The starting design was an antibody Fv that sat across a helix and the neighbouring loops of its target, a TRASH domain-containing protein from an unclassified Candidatus Omnitrophota bacterium. Every structure and outcome described here was a computed prediction, and none came from an experiment.

Target, possibly one domain of the full protein: MSHEGHGKASQEKSAAIDAGNKICPVTGEEIDEVAKATYEYEGKIYNFCCAGCIDEFKKEPQKYIDKVIQELESAKDAT

Starting design: VH: EVQLLESGPGLVKPSQTLSLTCTVSGGSISSKSYFWSWIRQHPGKGLEWIGYIFHGGSTNYNPSLKSRVAMSVDTSKNQFSLTLSSVTAADTAVYYCARNDPKKSAFDIWGQGTLVTVSS VL: DIQMTQSPSSLSASVGDRVTIACRASQSVEKFLNWYQQKPGKAPKLLIYAASNLESGVPSRFSGSGSGTDFTLTISSVRPEDFATYFCQQNVSFPPTFGQGTKVDIK

The predicted pose of the binder on its target:
């Protein structure tokens, strides 16, 4: 029995890994966890503020993935 | 206060192109925070979403209309526009422009609407 | 496309009545269901978003409930200014779609 009780462990077993972004890469707005929309792309779950944002993501996925990476890198620096 | 106002001809002949413009005041059409839509309402009937335009000119259209619809933005005039080609009497409707607020996932601001009649 | 079906198509009510309007989606829209009010000759006005959140300036006699496929708009005590047509609308699945409307008339 070696399951860790951290909040990240529950998402790993559902196949895709949450990318962890807190800012919608399409609008630049902070995402409300209660109302967020999600989309799985290439093994990761990306977080958005609405379904229309997912539609925009699908048009140019790498563009918006780069923005997610930039957000996550900036959050590390602020720590 | 953000306001939207539709303008364009009220009468269009069959087979021609319907053209409408929405003027936005009190806010910016260039904002990444909002989607800008056209929605129409047929006489005595429900509402049909036509399409949106988003930051950078990105568009998405109702599949039922996609072959006949084009939308564009003019940031210098703070306007966005609709064209619908090859119109028939079935395109007679009140046309609304509307703002979608992604945080609500809803159309929170509407123009007053403009009636377009397609008649020979 | 997600089909949105409202019931009833019309109803009559007296001032002070409790009015309930149903909206059914052909597949789950989670909580992303909106309600609009439209008076004759006017644009639709947002009342409720995300099933149960009142838009700013909307009177508290309006309430919404439901999730998934079955949703309800309630007017707890109808007033003369509430006689209008009400539309539900989903904005989770492309394209956005509206119900056919429910006309609320004075009895």
């Amino acid at each position: 029995m070696s399951h860790e009780g951290h909040g990240k462990a529950s998402q790993e077993k559902s196949a895709a890994i949450d990318a962890g972004n807190k800012i919608c890469p399409v609008t630049g707005e902070e995402i409300d966890e209660v109302a967020k929309a999600t989309y799985e792309y290439e093994g990761k779950i990306y977080n958005f503020c609405c379904a229309g944002c997912i539609d925009e993501f699908k048009k140019e996925p790498q563009k918006y993935i780069d923005k997610v990476i930039q957000e996550l890198e900036s959050a590390k620096d602020a720590t | 206060e953000v306001q939207l106002l539709e303008s364009g001809p009220g009468l269009v002949k069959p087979s021609q192109t319907l053209s409408l413009t929405c003027t936005v005041s009190g806010g910016s059409i260039s904002s990444k925070s909002y989607f800008w839509s056209w929605i129409r309402q047929h006489p005595g009937k429900g509402l049909e979403w036509i399409g949106y335009i988003f930051h950078g000119g990105s568009t998405n259209y109702n599949p039922s209309l996609k072959s006949r619809v084009a939308m564009s933005v003019d940031t210098s005039k703070n306007q966005f526009s609709l064209t619908l080609s090859s119109v028939t009497a079935a395109d007679t409707a009140v046309y609304y422009c509307a703002r979608n607020d992604p945080k609500k996932s809803a159309f929170d601001i509407w123009g007053q609407g403009t009636l377009v009649t397609v008649s020979s | 496309d997600i089909q949105m079906t409202q019931s009833p198509s019309s109803l009559s009510a007296s001032v002070g009545d409790r009015v309930t309007i149903a909206c059914r989606a052909s597949q789950s829209v989670e909580k992303f269901l909106n309600w609009y009010q439209q008076k004759p000759g006017k644009a639709p006005k947002l009342l409720i978003y995300a099933a149960s959140n009142l838009e700013s300036g909307v009177p508290s006699r309006f309430s919404g409930s439901g999730s998934g496929t079955d949703f309800t708009l309630t007017i707890s005590s109808v007033r003369p200014e509430d006689f209008a047509t009400y539309f539900c609308q989903q904005n989770v699945s492309f394209p956005p779609t509206f119900g056919q409307g429910t006309k609320v008339d004075i009895k």

Binder residues carry H: for the heavy chain or L: for the light chain, and target residues have no prefix. Numbering runs sequentially along each chain and follows no antibody scheme.

On the helix, H:Y52 and H:S58 hydrogen-bonded to E56, while H:S58 and the backbone of H:T59 bonded to K59. H:F35 lay against G52, C53 and E56, and H:F54 against V26 and E56. Among the loops, H:S33 hydrogen-bonded to E29, H:K32 touched T27, H:P102 rested on T27 and C50, and L:F32 met A35. This Fv was the initial working design, meaning the best so far, from which each new design was made and against which it was compared.

Design 1 carried H:K32R and came out level in the prediction. The pose shifted, but arginine at this CDR-H1 position did what lysine had done, leaning on T27 and holding a positive charge near the similarly charged K67. The working design kept its lysine.

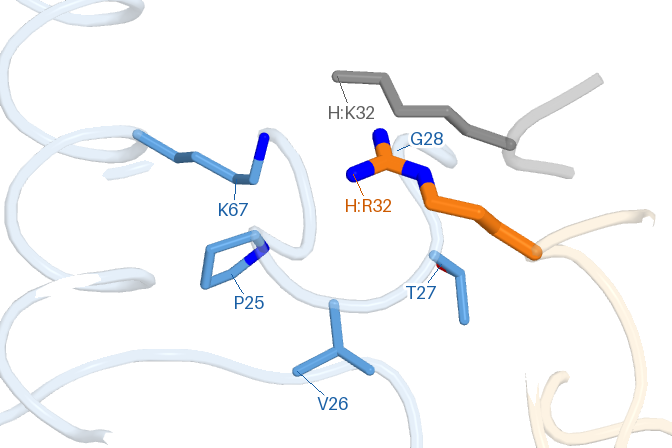
H:K32R near P25, V26, T27, G28 and K67, with the old side chain in gray, the new one in orange and target residues in blue. Each close-up shows one of several predicted models, with close polar atoms joined by dashes; some don't hold up in repeat predictions, and the text doesn't count them.

Design 2, with L:F94Y in CDR-L3, was predicted to bind better and became the working design. Both rings only grazed D55, so the added hydroxyl had no evident partner. The pose moved, however, and H:N60 gained a hydrogen bond to D55. The benefit may have come from this reseating against the helix.

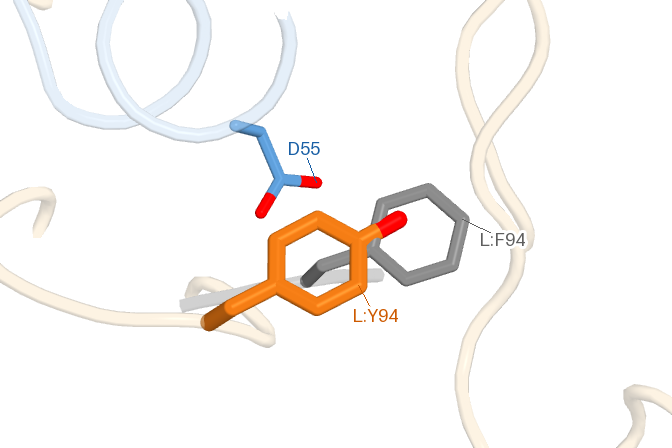
L:F94Y beside target residue D55.

Design 3 combined H:Y52Q, H:F54Y and L:E30T, and fell far behind in the prediction. No reliable binding arrangement emerged. Two of the mutations altered the CDR-H2 rings around E56, removing one and adding a hydroxyl to the other, which also lay on the nonpolar V26. The third replaced a CDR-L1 glutamate that had touched G7. This design alone could not separate their effects.

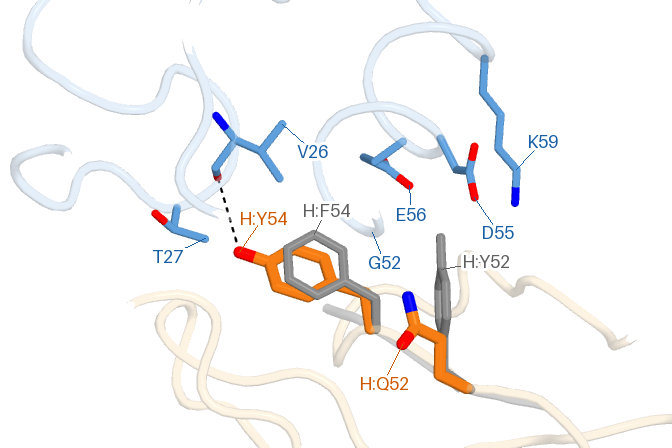
H:F54Y and H:Y52Q with V26, T27, G52, D55, E56 and K59.

In design 4, H:Y52N, L:N91D and L:S93N were together expected to reduce affinity sharply. The Fv could not be placed with confidence. The two CDR-L3 residues had only brushed A51, whereas H:Y52 had both packed against E56 and bonded to it. The much shorter asparagine was a plausible culprit, although the new aspartate also added negative charge near an acidic helix.

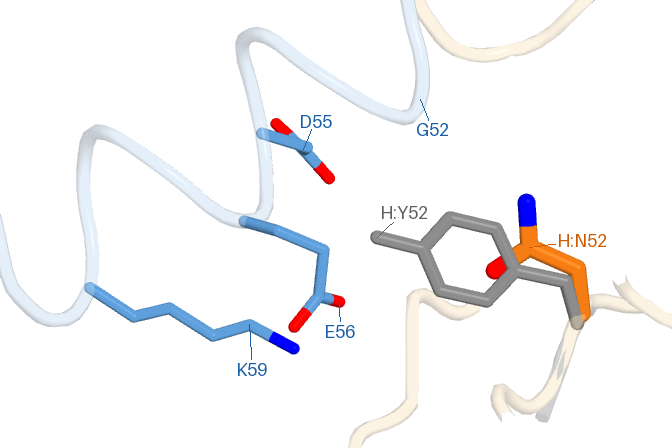
H:Y52N laid onto the earlier design's pose, near G52, D55, E56 and K59.

Design 5 made the single mutation H:Y52F and was predicted to bind far worse. Phenylalanine kept the ring and lacked only the hydroxyl, yet the complex no longer had a dependable pose. This suggested that the hydrogen bond from tyrosine to E56 was a central anchor, for which ring packing alone could not compensate.

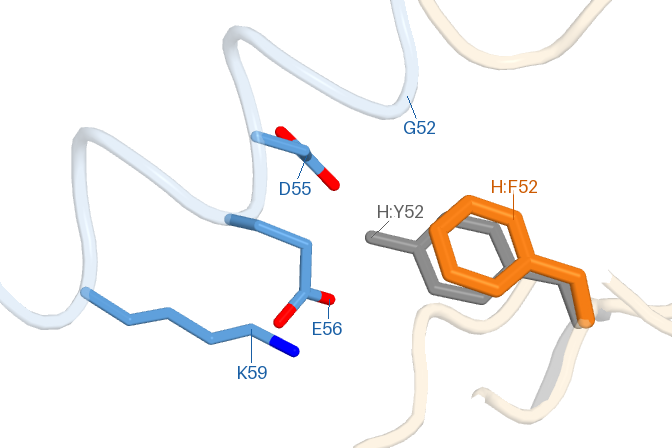
H:Y52F superimposed on the earlier design's pose, with G52, D55, E56 and K59.

Design 6 brought together H:K103T, L:E30N and L:F32Y, and came out behind in the prediction. In CDR-H3, threonine packed on E29 where lysine had loosely approached E29, D32 and A35. L:N30 lost the contact with G7, while L:Y32 stayed against A35 and A37 and hydrogen-bonded to the K36 backbone. Removing a positive charge beside an acidic loop may have outweighed the new bond, but no mutation was isolated. The set was dropped.

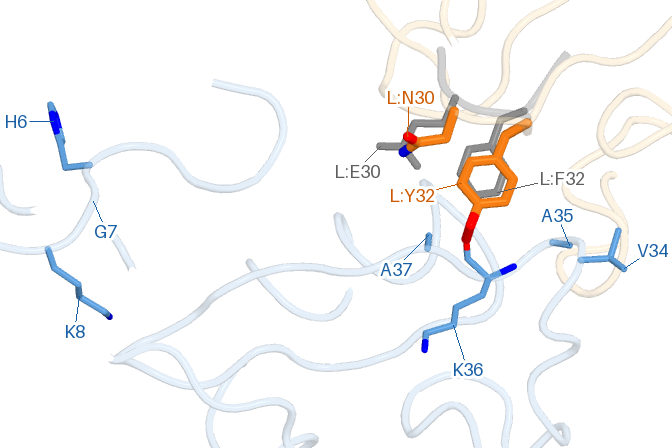
L:F32Y and L:E30N with H6, G7, K8 and V34 through A37.

Design 7 introduced H:F107Y in CDR-H3, with no appreciable change in predicted binding. Neither side chain made a lasting contact with the target. Elsewhere L:K31 came to rest on V34, but this brought no overall advantage, and the working design stayed as it was.

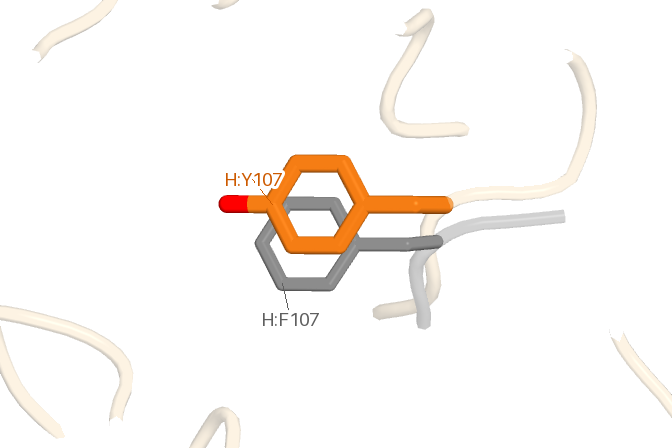
H:F107Y, with no target residue close enough to be drawn.

For design 8, the mutations H:K32L, H:F35V and H:N60K gave a large drop in expected affinity. The modelled pose became uncertain. Leucine removed the positive charge near K67, which might have helped, but valine took away the ring that had covered G52, C53 and E56, and lysine replaced the asparagine bonded to D55. Either loss could have loosened the hold on the helix.

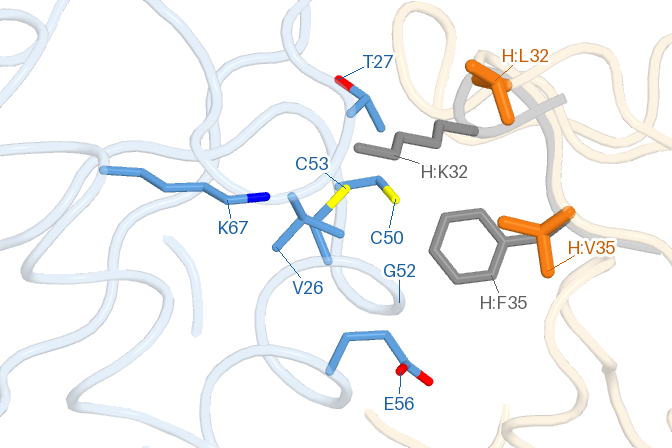
H:F35V and H:K32L laid onto the earlier design's pose, with V26, T27, C50, G52, C53, E56 and K67.

Design 9 carried H:Y52Q by itself and came out far behind in the prediction. It yielded no trustworthy pose, so this mutation would have been enough to account for design 3. Glutamine can donate a hydrogen bond, but it is shorter and more flexible than tyrosine. Taken with design 5, this implied that E56 needed a donor held at the right distance by a rigid ring.

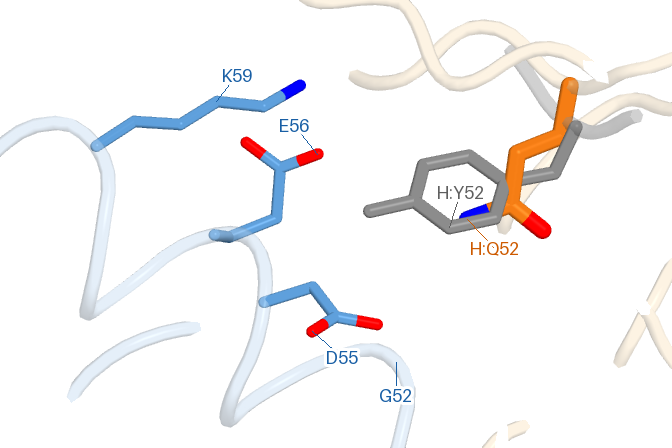
H:Y52Q near G52, D55, E56 and K59.

With H:Y52N, L:A50M and L:Y94V, design 10 was predicted to bind much worse. Again the Fv found no settled position. Methionine added bulk where a CDR-L2 alanine had fitted against V34, and valine removed the ring beside D55. Because the tyrosine bonded to E56 was also gone, the result said little about either light-chain position.

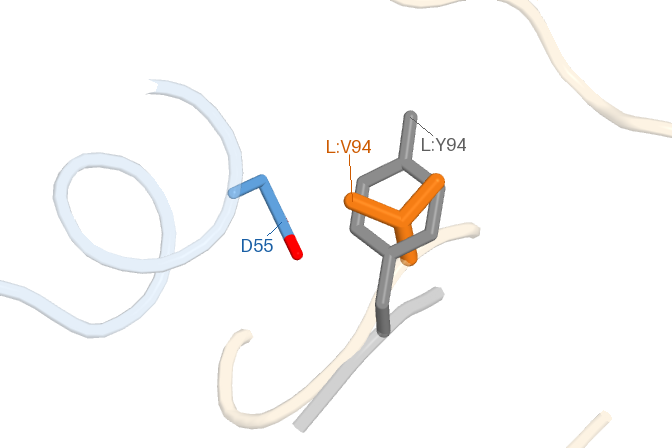
L:Y94V beside target residue D55.

Design 11 changed only H:S58K, which was expected to reduce affinity greatly. Serine in CDR-H2 had hydrogen-bonded to both E56 and K59, and with lysine there the pose could not be established. A positive charge might seem suited to E56, but it would also sit beside K59, on a side chain probably too long for the space. A small hydroxyl, able to donate and accept hydrogen bonds, could serve both neighbours.

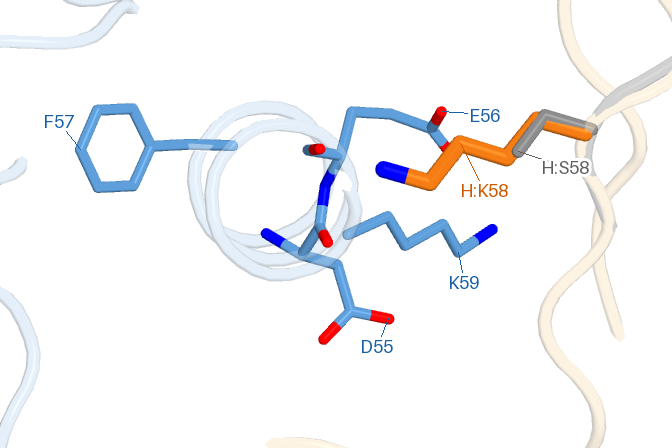
H:S58K placed on the earlier design's pose, with D55, E56, F57 and K59.

Design 12, made of H:Y52R, H:S58R and L:N91F, trailed by a wide margin in the prediction. No convincing complex formed. Both hydroxyl-bearing partners of E56 had become long, charged residues, and a bulky ring had replaced the asparagine that skimmed A51. The result was consistent with the helix requiring a precise fit that opposite charge alone could not supply.

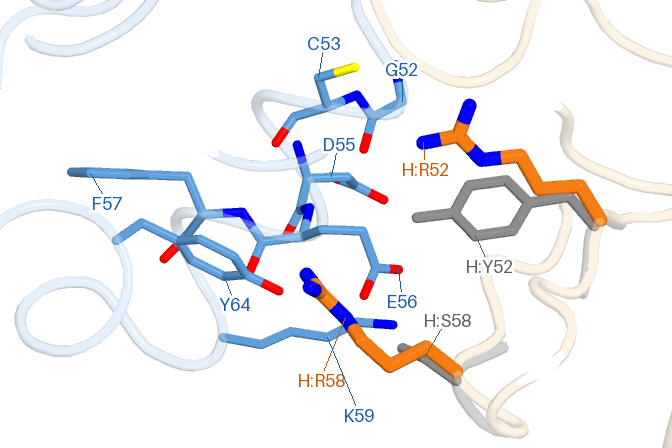
H:S58R and H:Y52R laid onto the earlier design's pose, with G52, C53, D55, E56, F57, K59 and Y64.

In design 13, H:D101R was expected to enhance affinity, and it entered the working design. The CDR-H3 aspartate had made no stable contact, whereas arginine reached E29 and formed a salt bridge. Reversing the charge probably suited this loop, which also carries E30, D32 and E33. H:P102 lost a contact with C49, evidently an affordable cost.

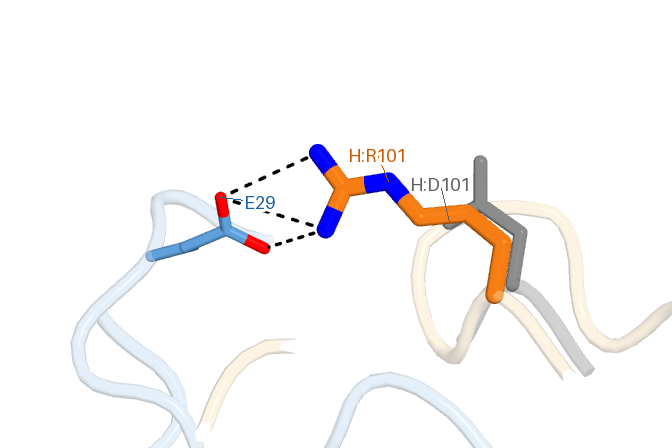
H:D101R with target residue E29.

Design 14 combined H:K32G, H:R101K and H:P102D, and was predicted to bind far worse. Its placement on the target was unreliable. Glycine removed the side chain near K67, and lysine kept the charge facing E29 but had less reach than arginine. Aspartate replaced a proline that had packed on T27 and C50, putting negative charge near the acidic loop and possibly making CDR-H3 more flexible. The blame could not be assigned to any one of them.

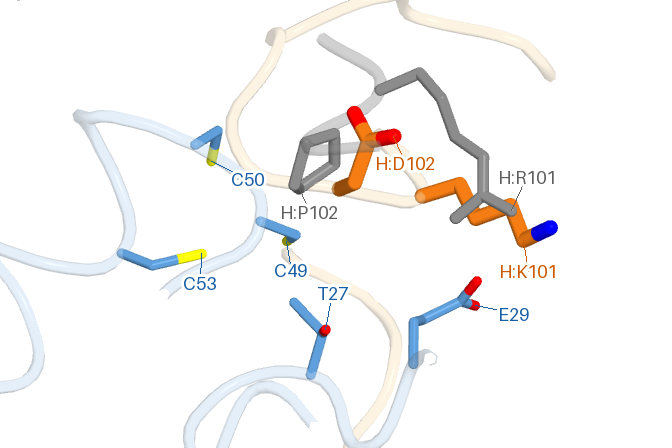
H:P102D and H:R101K with T27, E29, C49, C50 and C53.

Design 15 carried H:R101D, L:N91S and L:Y94F, and came out far behind in the prediction. The salt bridge to E29 disappeared. L:Y94 had by then settled against A51 and G52, whereas phenylalanine only skimmed D55. L:S91 kept a faint contact with A51 but not with C50. Two of these mutations reversed earlier gains, which probably explained much of the loss.

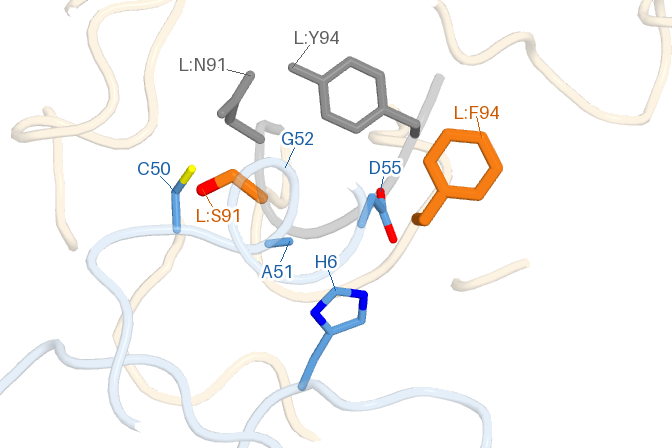
L:Y94F and L:N91S with H6, C50, A51, G52 and D55.

Design 16 joined H:K32R, L:F32Y and L:N53Y, and came out ahead in the prediction, becoming the working design. H:R32 remained near K67, but now packed on T27 and hydrogen-bonded to the backbone of P25 and V26. L:Y32 gave up packing on A37, stayed on A35 and bonded to the backbone of A35 and K36. In CDR-L2, L:Y53 reached V34, with which asparagine had made no lasting contact.

Elsewhere H:K103 gained a salt bridge to D32, L:Y94 moved from A51 toward D55, and H:F35 left G52. Exposed loop backbone offers ready partners for arginine and tyrosine, which may explain the gain. Still, H:K32R had been neutral in design 1 and L:F32Y had belonged to a losing set in design 6, so the credit went to the combination.

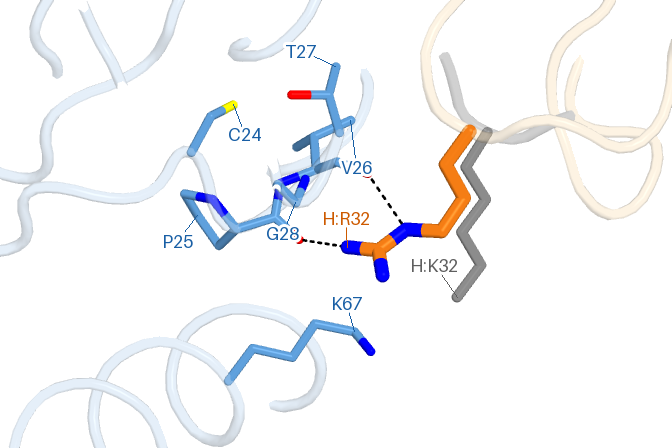
H:K32R with C24, P25, V26, T27, G28 and K67.

The mutations of design 17, H:S33A, H:Y52D and L:E30W, were expected to reduce affinity steeply. A pose survived, but H:D52 lost both the bond to E56 and the packing against it, and H:F35 also came away from E56. A short, negative side chain was probably a poor neighbour for that glutamate. H:A33 only grazed T27 and E29, as the serine by then did, and L:W30 just brushed K36. New contacts from H:R32 to K67 and H:N60 to K59 did not make up the difference.

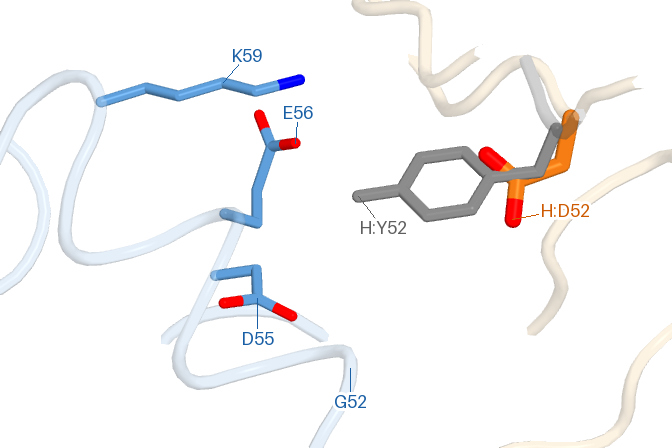
H:Y52D near G52, D55, E56 and K59.

Design 18 introduced H:N100F, L:V92L and L:P96V, and was predicted to bind better, so all three were kept. In CDR-H3, phenylalanine packed on C50 where asparagine had made no regular contact, and H:P102 gained a contact with C53. In CDR-L3, L:L92 grazed A51 just as valine had, and position L:96 stayed off the target. Nonpolar packing over the cysteines was the most visible explanation, although the light-chain mutations may have helped by reshaping their loop.

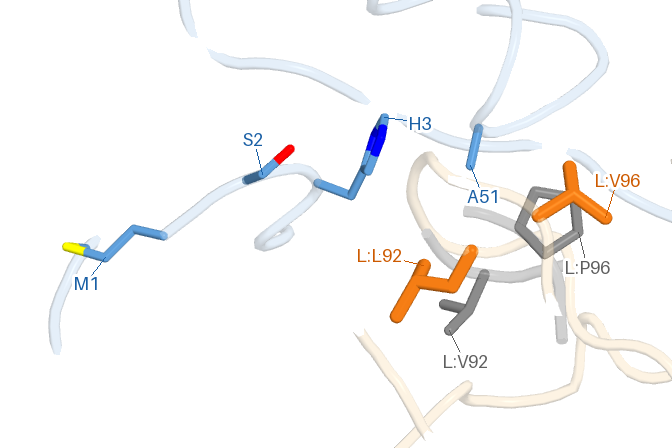
L:V92L and L:P96V with M1, S2, H3 and A51.

Design 18 was the best overall, with a confidently modelled interface and far better predicted binding than the starting design. It carried H:K32R, H:N100F, H:D101R, L:F32Y, L:N53Y, L:V92L, L:F94Y and L:P96V.

Final design: VH: EVQLLESGPGLVKPSQTLSLTCTVSGGSISSRSYFWSWIRQHPGKGLEWIGYIFHGGSTNYNPSLKSRVAMSVDTSKNQFSLTLSSVTAADTAVYYCARFRPKKSAFDIWGQGTLVTVSS VL: DIQMTQSPSSLSASVGDRVTIACRASQSVEKYLNWYQQKPGKAPKLLIYAASYLESGVPSRFSGSGSGTDFTLTISSVRPEDFATYFCQQNLSYPVTFGQGTKVDIK

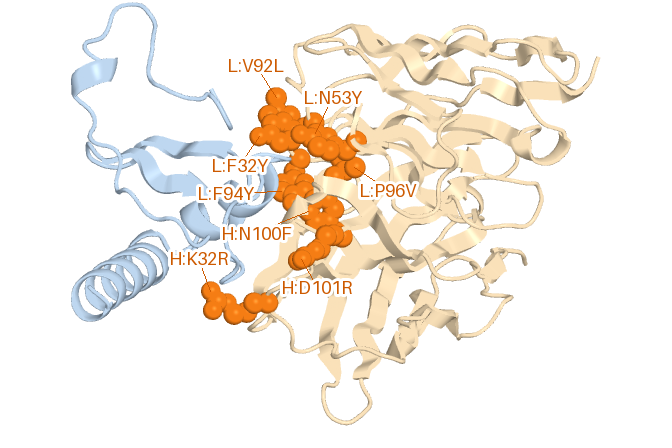
The whole final complex, with the target in pale blue, the binder in pale orange and the side chains that differ from the start as orange spheres.

The predictions favored, above all, a precise hold on the helix at E56 and K59. This called for tyrosine at H:52, supplying both ring and hydroxyl, and the small serine at H:58. The rings of H:F35 and H:F54 and the backbone of H:T59 surrounded that anchor, although their roles were not tested singly. Tyrosine was preferred to phenylalanine at L:94, beside G52 and D55.

On the acidic loop, the predictions favored positive charge from CDR-H3, with H:R101 paired to E29 and, on less direct evidence, H:K103 to D32. The remaining preferences came from combined mutations and were less certain. They included nonpolar packing by H:F100 and H:P102 over C50, C53 and T27, and hydrogen bonds to loop backbone from H:R32, L:K31 and L:Y32. V34 was covered by the rings of L:Y49 and L:Y53 and the small L:A50.

The changes to avoid were replacing H:Y52, even with phenylalanine, putting a long positive side chain at H:58, and returning a negative charge to H:101. By these predictions, the target suited a binder that left the E56 anchor intact and added its new contacts on the surrounding loops.